# Varying a minibinder against a VapC family toxin

Our target was a type II toxin-antitoxin system VapC family toxin from a Candidatus Woesearchaeota archaeon: MVNYFFDSYALIEIINGNENYKGYTKSKVIITKINLIECYNSWISEMGEEKADYYFSFFKPCCIEILDKDIKDGVKFRIHLKSKNKKINPSYIDCIGYVISLRLNIKFLTGDNAFKDLPNVEFVK

The starting design was a minibinder of 67 residues: MSEIEKEIYEAIEEWPEEYREKLKKVFEKLKKKGPGEFFLPVFMSQLEYLSEGQVKELIEDLEEVLK

Backbone model:
């Protein structure tokens, strides 16, 4: 059993049938409610409200609690990343997800180049 | 029935019959909606990782959405 924290892009791509994500269809999905903000935006825009509501309901039980520490650490981490490379603009949501993945000792599954070379990352695009 | 569906139905065999029947009805409705290529495999796989209480809440949410 392999657990991943799915960033919002990874979750969207696996649902859309991106073949590069085929190997992750049996993995345990771990996300938070704030990941669903980005996912629902994509789902409702691309597939309509009925399907977006299905996907939202389906992934809601995969959500874990966001701790105060996760928010604070995620924001600090984002500041750090941007200080090292002013050309990137990783979302707050992805940075919070990344620090949660570190806290849980599970890999962060992402297709965002901002995270590609960081520890604890499973990069798939 | 897919291999993954069979495994899940076997894992919940000891659950109350009411919940087993509700899950089956939800699956049939989802299959009819024409989901994306990997959606059903991902959905079925996640059920193995959820608690009984989480699955009950999921079924209730999906029943409401599928009205």
């Amino acid at each position: 059993m392999v657990n991943y924290f799915f960033d919002s892009y990874a979750l969207i791509e696996i649902i859309n049938g991106n073949e590069n994500y085929k190997g992750y269809t049996k993995s345990k999905v771990i996300i938070t409610k704030i990941n669903l903000i980005e996912c629902y935006n994509s789902w409702i825009s691309e597939m309509g409200e009925e399907k977006a509501d299905y996907y939202f309901s389906f992934f809601k039980p995969c959500c874990i609690e966001i701790l105060d520490k996760d928010i604070k650490d995620g924001v600090k981490f984002r500041i750090h990343l941007k200080s090292k490379n002013k050309k990137i603009n990783p979302s707050y949501i992805d940075c919070i997800g990344y620090v949660i993945s570190l806290r849980l000792n599970i890999k962060f599954l992402t297709g965002d180049n901002a995270f590609k070379d960081l520890p604890n990352v499973e990069f798939v695009k | 029935m897919s291999e993954i569906e069979k495994e899940i139905y076997e894992a919940i065999e000891e659950w109350p019959e009411e919940y087993r029947e509700k899950l089956k009805k939800v699956f049939e409705k989802l299959k009819k909606k024409g989901p994306g290529e990997f959606f059903l495999p991902v959905f079925m796989s996640q059920l193995e990782y959820l608690s009984e209480g989480q699955v009950k809440e999921l079924i209730e949410d999906l029943e409401e959405v599928l009205k």

Let's begin with the site. The target offered a largely helical surface, with a hydrophobic patch around Ile15, Tyr54, Tyr55 and Phe58, accessible backbone from Thr25 to Val29, and charges at Glu50 and Lys60. The binder's third helix set Phe39, Val42 and Phe43 against the patch and Gln46 against that backbone, while its second and fourth helices added contacts alongside.

Every structure and binding effect here was computed, and nothing was measured. Each variant was made from, and compared with, the best design so far, which we'll call the parent.

## 1. Leu50 to Phe, Val65 to Ala

Changing binder Leu50 to Phe and Val65 to Ala gave a predicted gain. In the loop after the third helix, Phe50 kept leucine's contact with target Pro61 and also reached Cys62. On the fourth helix, Ala65 touched target Asp53 and Tyr54, as valine had. The ring's extra reach may explain the gain, though we can't separate the mutations. Both were carried forward.

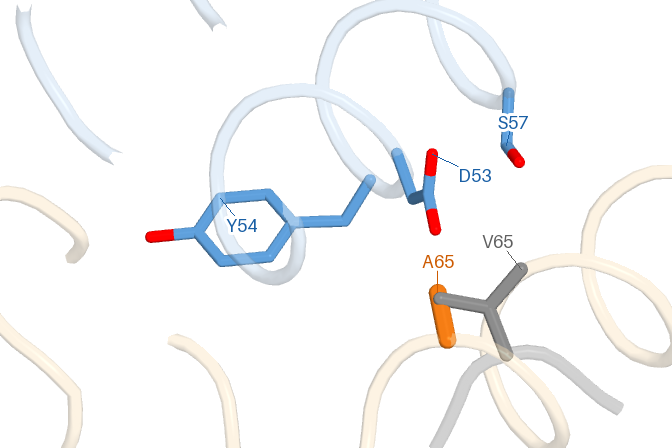
Val65 to Ala near target Asp53, Tyr54 and Ser57, with the old side chain gray, the new one orange and target residues blue. Throughout, dashed lines are the polar contacts of just the one model drawn; the text follows the consensus of the predictions, so the two can differ.

## 2. Glu57 to Asp, Asp61 to Glu

With Glu57 to Asp and Asp61 to Glu, the design was less likely to bind, by the model. Both fourth-helix acids had formed salt bridges with target Lys60. Glu61 kept its bridge and added a hydrogen bond to target Ser57, but Asp57 lost steady contact, perhaps because it was too short. The parent stayed.

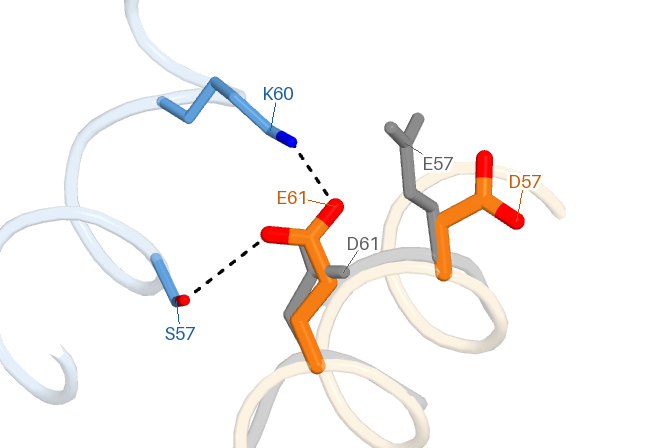
Asp61 to Glu and Glu57 to Asp, with target Ser57 and Lys60.

## 3. Phe38 to Pro, Met44 to Leu

The third-helix pair Phe38 to Pro and Met44 to Leu was predicted to be helpful, and was kept. Phe38 had rested on target Ile14, Ile15 and Gly17, whereas proline met only Gly17. Neither residue at binder position 44 made a lasting target contact. Proline often suits the start of a helix, but the contacts alone don't explain this gain.

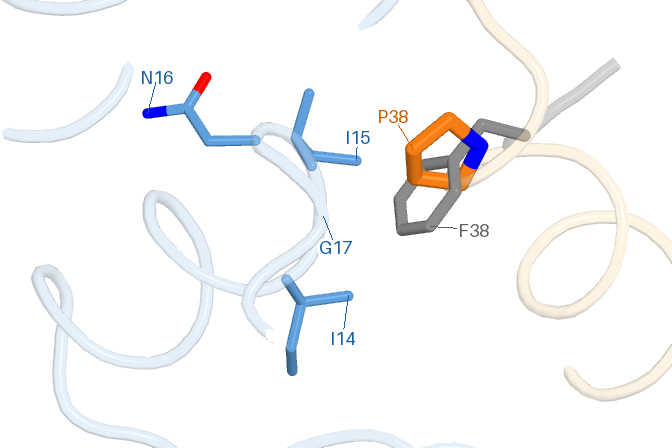
Phe38 to Pro beside target Ile14, Ile15, Asn16 and Gly17.

## 4. Gln54 to Glu, Asp61 to Lys

Gln54 to Glu with Asp61 to Lys brought a large predicted loss. In the parent's fourth helix, Gln54 hydrogen-bonded to the backbone of target Pro61, and Asp61 paired with target Lys60. The variant could not be placed reliably, so we can only infer the cause: glutamate lacks glutamine's hydrogen-bond donor, and lysine would face a like charge. Neither was kept.

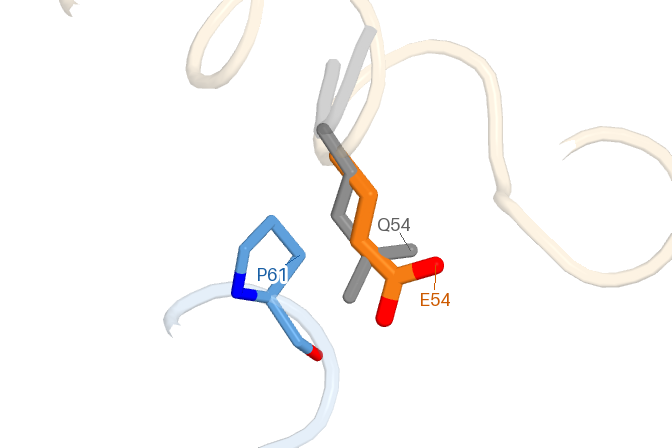
Gln54 to Glu beside target Pro61.

## 5. Pro41 to Lys, Tyr49 to Asp

Next came Pro41 to Lys and Tyr49 to Asp, and with them a large predicted gain. Lys41 touched target Thr25, where proline had no steady partner. Asp49 exchanged tyrosine's hydrogen bonds to the backbone of target Lys26 and Lys28 for a salt bridge with Lys28. Removing a proline from within the third helix may have steadied it, though the new charge pair could also have contributed. This variant became the parent.

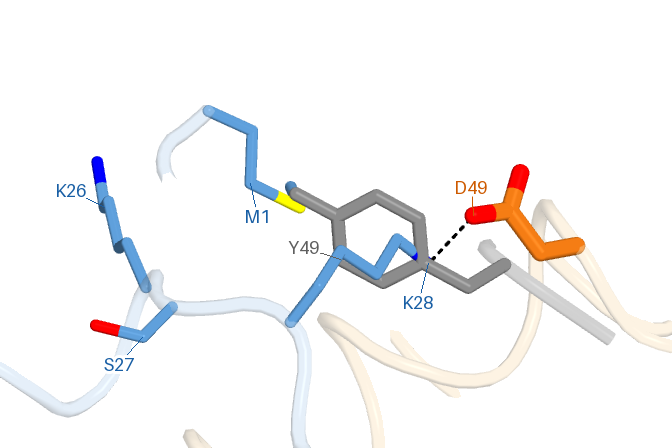
Tyr49 to Asp near target Met1, Lys26, Ser27 and Lys28.

## 6. Gln46 to Lys, Asp49 to Tyr

Gln46 to Lys, together with Asp49 to Tyr, made the design far less likely to bind, by the model. Gln46 had hydrogen-bonded to the backbone of target Ser27 and Val29, while Asp49 paired with target Lys28. No trustworthy arrangement emerged for the variant, and it was dropped. An amide can both donate and accept hydrogen bonds, so lysine, which only donates, plausibly fitted that backbone poorly.

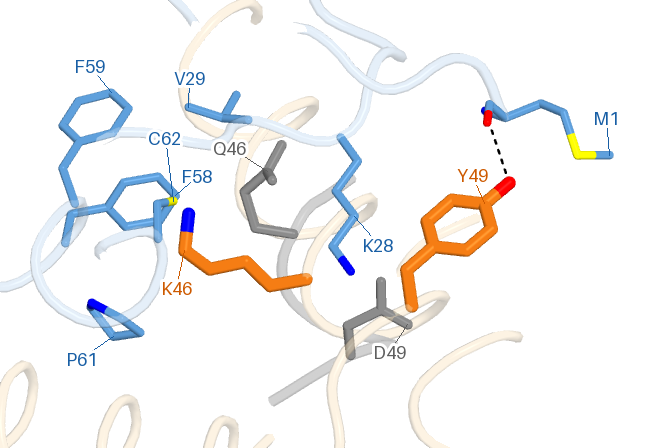
Gln46 to Lys and Asp49 to Tyr, with target residues including Lys28, Val29 and Cys62.

## 7. Pro38 to Arg, Leu62 to Ile

Pro38 to Arg and Leu62 to Ile were predicted to be harmless together, but no improvement. Arginine extended beyond proline's contacts with target Ile15 and Gly17, hydrogen-bonding to the backbone of Ile14 and Asn18. On the fourth helix, Ile62 stayed on target Tyr54 and traded Phe58 for Ser57. Notice that added contacts need not add benefit, perhaps because pinning down a flexible side chain has a cost. The parent remained.

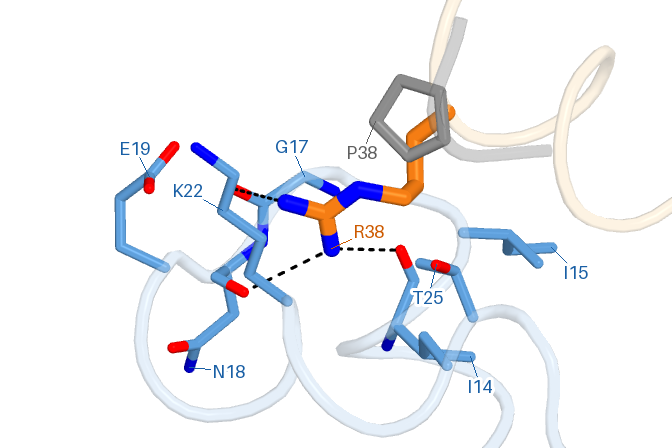
Pro38 to Arg among target residues including Ile14, Gly17, Asn18 and Lys22.

## 8. Gln46 to Met, Glu57 to Trp

The combination of Gln46 to Met and Glu57 to Trp was predicted to be very harmful, and was set aside. Its position on the target was uncertain. Methionine cannot reproduce glutamine's hydrogen bonds to target Ser27 and Val29, and tryptophan cannot replace glutamate's salt bridge with target Lys60. Either loss could have mattered.

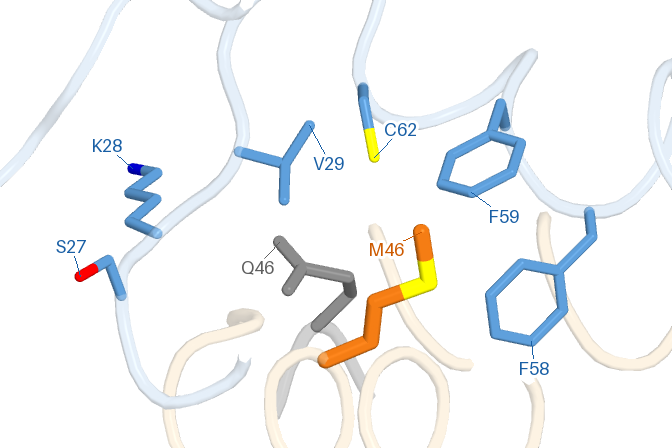
Gln46 to Met near target Ser27, Val29, Phe58 and their neighbors.

## 9. Asp49 to Tyr, Ala65 to Leu

With Asp49 to Tyr and Ala65 to Leu, the design was more likely to bind, by the model, and became the parent. Tyr49 gave up the salt bridge but lay against target Ser27 and Lys28 and hydrogen-bonded to the backbone of Lys26. Leu65 covered target Asp53 as well as Tyr54, where alanine had reached only Tyr54. Since tyrosine was acceptable here, Lys46 looks the likelier cause of the loss in variant 6.

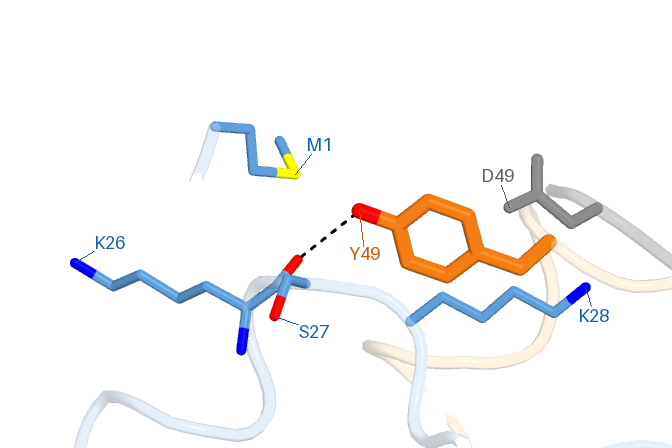
Asp49 to Tyr near target Met1, Lys26, Ser27 and Lys28.

## 10. Phe39 to Ser, Phe50 to Trp

Mutating Phe39 to Ser and Phe50 to Trp produced a large predicted loss. Phe39 had nestled among target Ile15, Tyr54, Tyr55 and Phe58, and Phe50 against target Phe58, Pro61 and Cys62. Without a dependable structure for the variant, we can only suggest that serine left the hydrophobic patch uncovered, or that tryptophan was too bulky. Both were discarded.

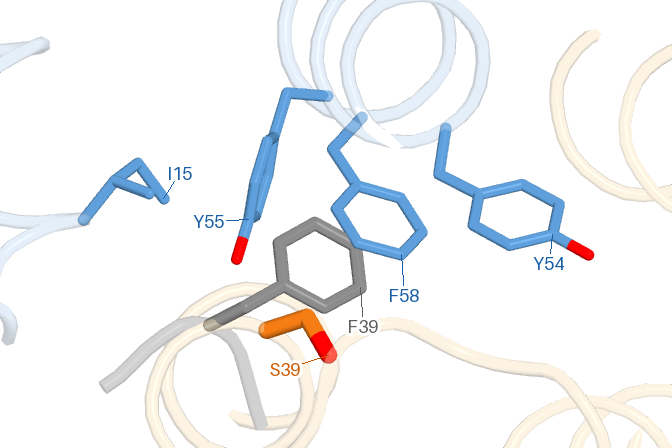
Phe39 to Ser among target Ile15, Tyr54, Tyr55 and Phe58.

## 11. Lys41 to Met, Gln46 to Arg

Lys41 to Met with Gln46 to Arg was predicted to be strongly harmful, so the parent stood. Lys41 had no steady target contact by now, and methionine made none. Arg46 still touched target Phe58 but lost glutamine's hydrogen bonds to the backbone of Thr25, Ser27 and Val29. That points to position 46, although it was not changed alone.

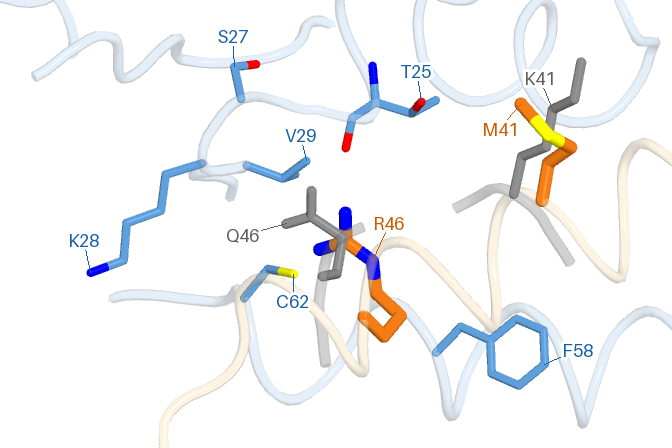
Gln46 to Arg and Lys41 to Met, with target residues including Thr25, Ser27, Val29 and Phe58.

## 12. Asp61 to Asn, Leu65 to Tyr

For Asp61 to Asn and Leu65 to Tyr, the result was a predicted loss. Neutral Asn61 hydrogen-bonded to the backbone of target Ser57 but gave up the salt bridge with Lys60. Tyr65 retained target Asp53 and lost Tyr54, as binder Pro35 and Phe39 also came away from that ring. Poorer packing there may have contributed. Neither mutation was retained.

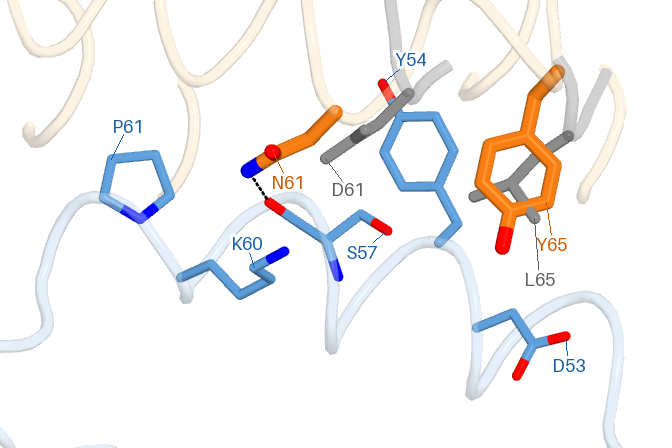
Asp61 to Asn and Leu65 to Tyr, with target Asp53, Tyr54, Ser57, Lys60 and Pro61.

## 13. Lys33 to Arg, Phe50 to Tyr

Lys33 to Arg and Phe50 to Tyr left predicted binding about the same. On the second helix, arginine preserved lysine's salt bridge with target Glu50. Tyr50 packed as phenylalanine had and added a hydrogen bond to the backbone of target Phe58. These similar side chains apparently did similar jobs, and the parent stayed.

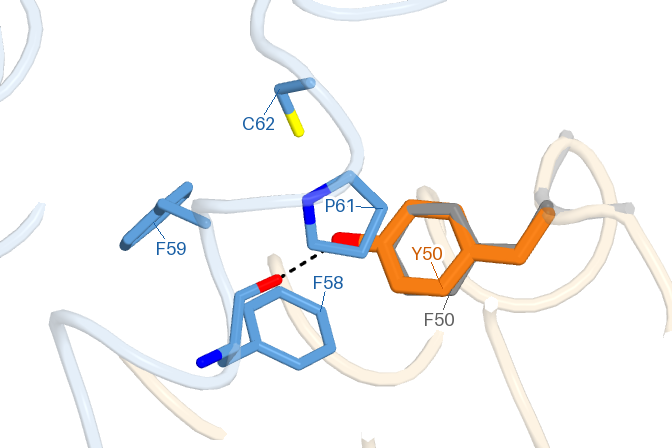
Phe50 to Tyr beside target Phe58, Phe59, Pro61 and Cys62.

## 14. Pro38 to Glu, Leu65 to Ala

The variant carrying Pro38 to Glu and Leu65 to Ala was much less likely to bind, by the model, and was dropped. Glu38 kept target Gly17 but lost Ile15, and Ala65 kept target Tyr54 but lost Asp53. Binder Lys33 also lost its salt bridge. Alanine had served in earlier parents, so a negative charge beside hydrophobic Ile15 may have been part of the trouble.

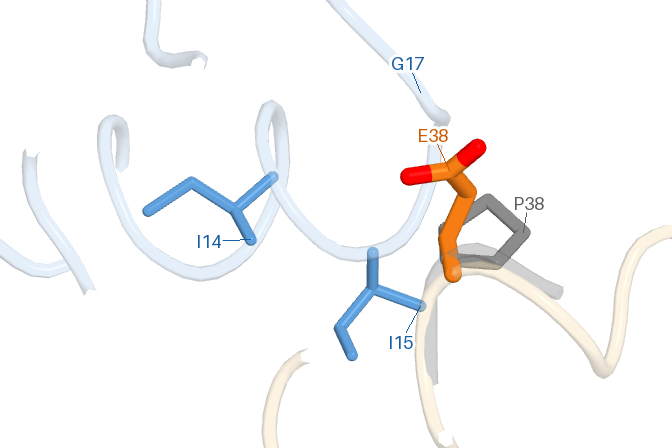
Pro38 to Glu beside target Ile14, Ile15 and Gly17.

## 15. Asp61 to Asn, Leu66 to Phe

Asp61 to Asn paired with Leu66 to Phe was predicted to be essentially neutral. Asn61 again exchanged the salt bridge for a hydrogen bond to the backbone of target Ser57. Near the binder's end, Leu66 had only grazed target Tyr54, and phenylalanine found no steady partner. The parent remained, but the result suggests that Tyr65 was the costlier mutation in variant 12.

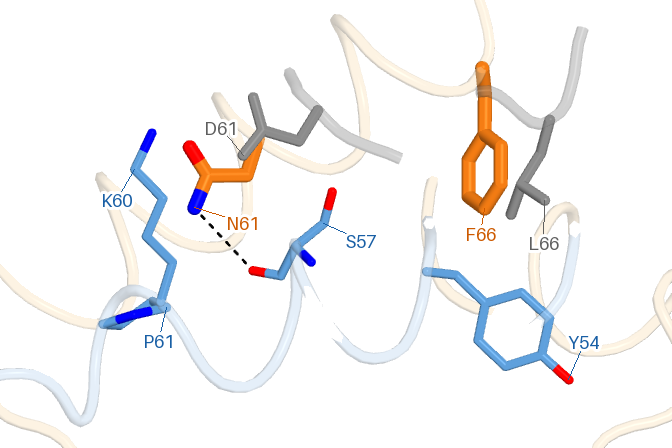
Asp61 to Asn and Leu66 to Phe, with target Tyr54, Ser57, Lys60 and Pro61.

## 16. Leu62 to Met, Leu65 to Lys

Leu62 to Met and Leu65 to Lys led to a large predicted loss and were not kept. Met62 maintained leucine's contact with target Tyr54, but Lys65 held only target Asp53, and binder Pro35 and Phe39 lost Tyr54 too. Placing a positive charge near an acid apparently did not make up for the lost packing.

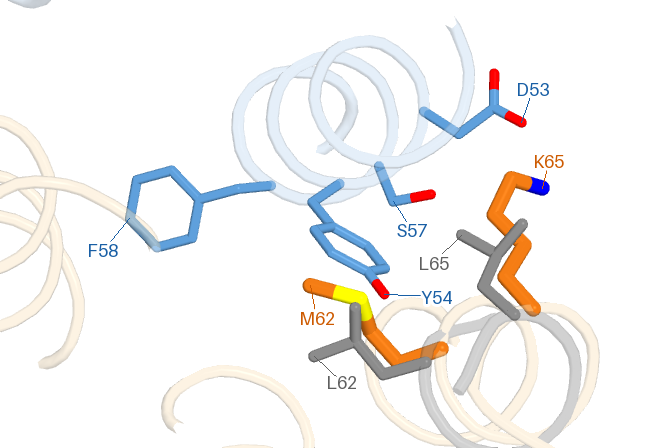
Leu65 to Lys and Leu62 to Met, with target Asp53, Tyr54, Ser57 and Phe58.

## What this target wants from a binder

The best design was variant 9, with a confidently modelled interface and a large predicted gain over the start: MSEIEKEIYEAIEEWPEEYREKLKKVFEKLKKKGPGEPFLKVFLSQLEYFSEGQVKELIEDLEELLK

It differed from the start by Phe38 to Pro, Pro41 to Lys, Met44 to Leu, Leu50 to Phe and Val65 to Leu.

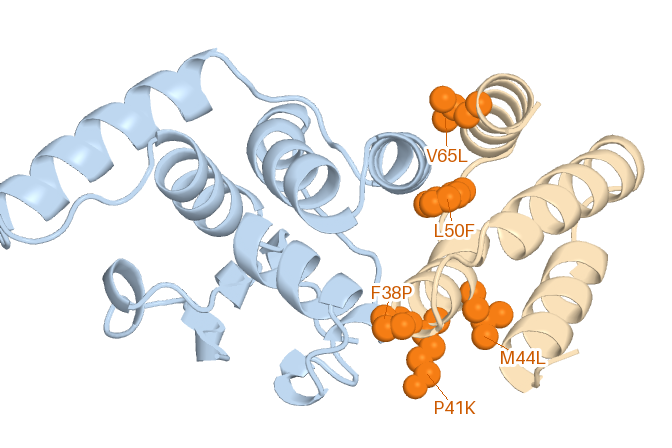
The whole final complex, with the target pale blue, the binder pale orange and side chains that differ from the start as orange spheres.

So what should we take away, remembering that the mutations always came in pairs? The predictions favored glutamine at binder position 46, hydrogen-bonding to the backbone of target Thr25, Ser27 and Val29. They also favored hydrophobic cover for target Tyr54, Phe58 and Pro61, with phenylalanine at binder position 39, phenylalanine or tyrosine at 50, and leucine at 65. The preferred designs had proline at the start of the third helix, at 38, and none at 41.

Around that core, the best design kept Gln54 against target Pro61, Glu57 near target Lys60, and a positive side chain at 33 near target Glu50. There was some latitude, with arginine tolerated at binder position 38, aspartate or tyrosine at 49, and asparagine at 61.

The predictions argued against variants that replaced binder Gln46, shortened Glu57, put an acid at 38 or 54, reversed the charge at 61, combined serine at 39 with tryptophan at 50, or placed tyrosine or lysine at 65.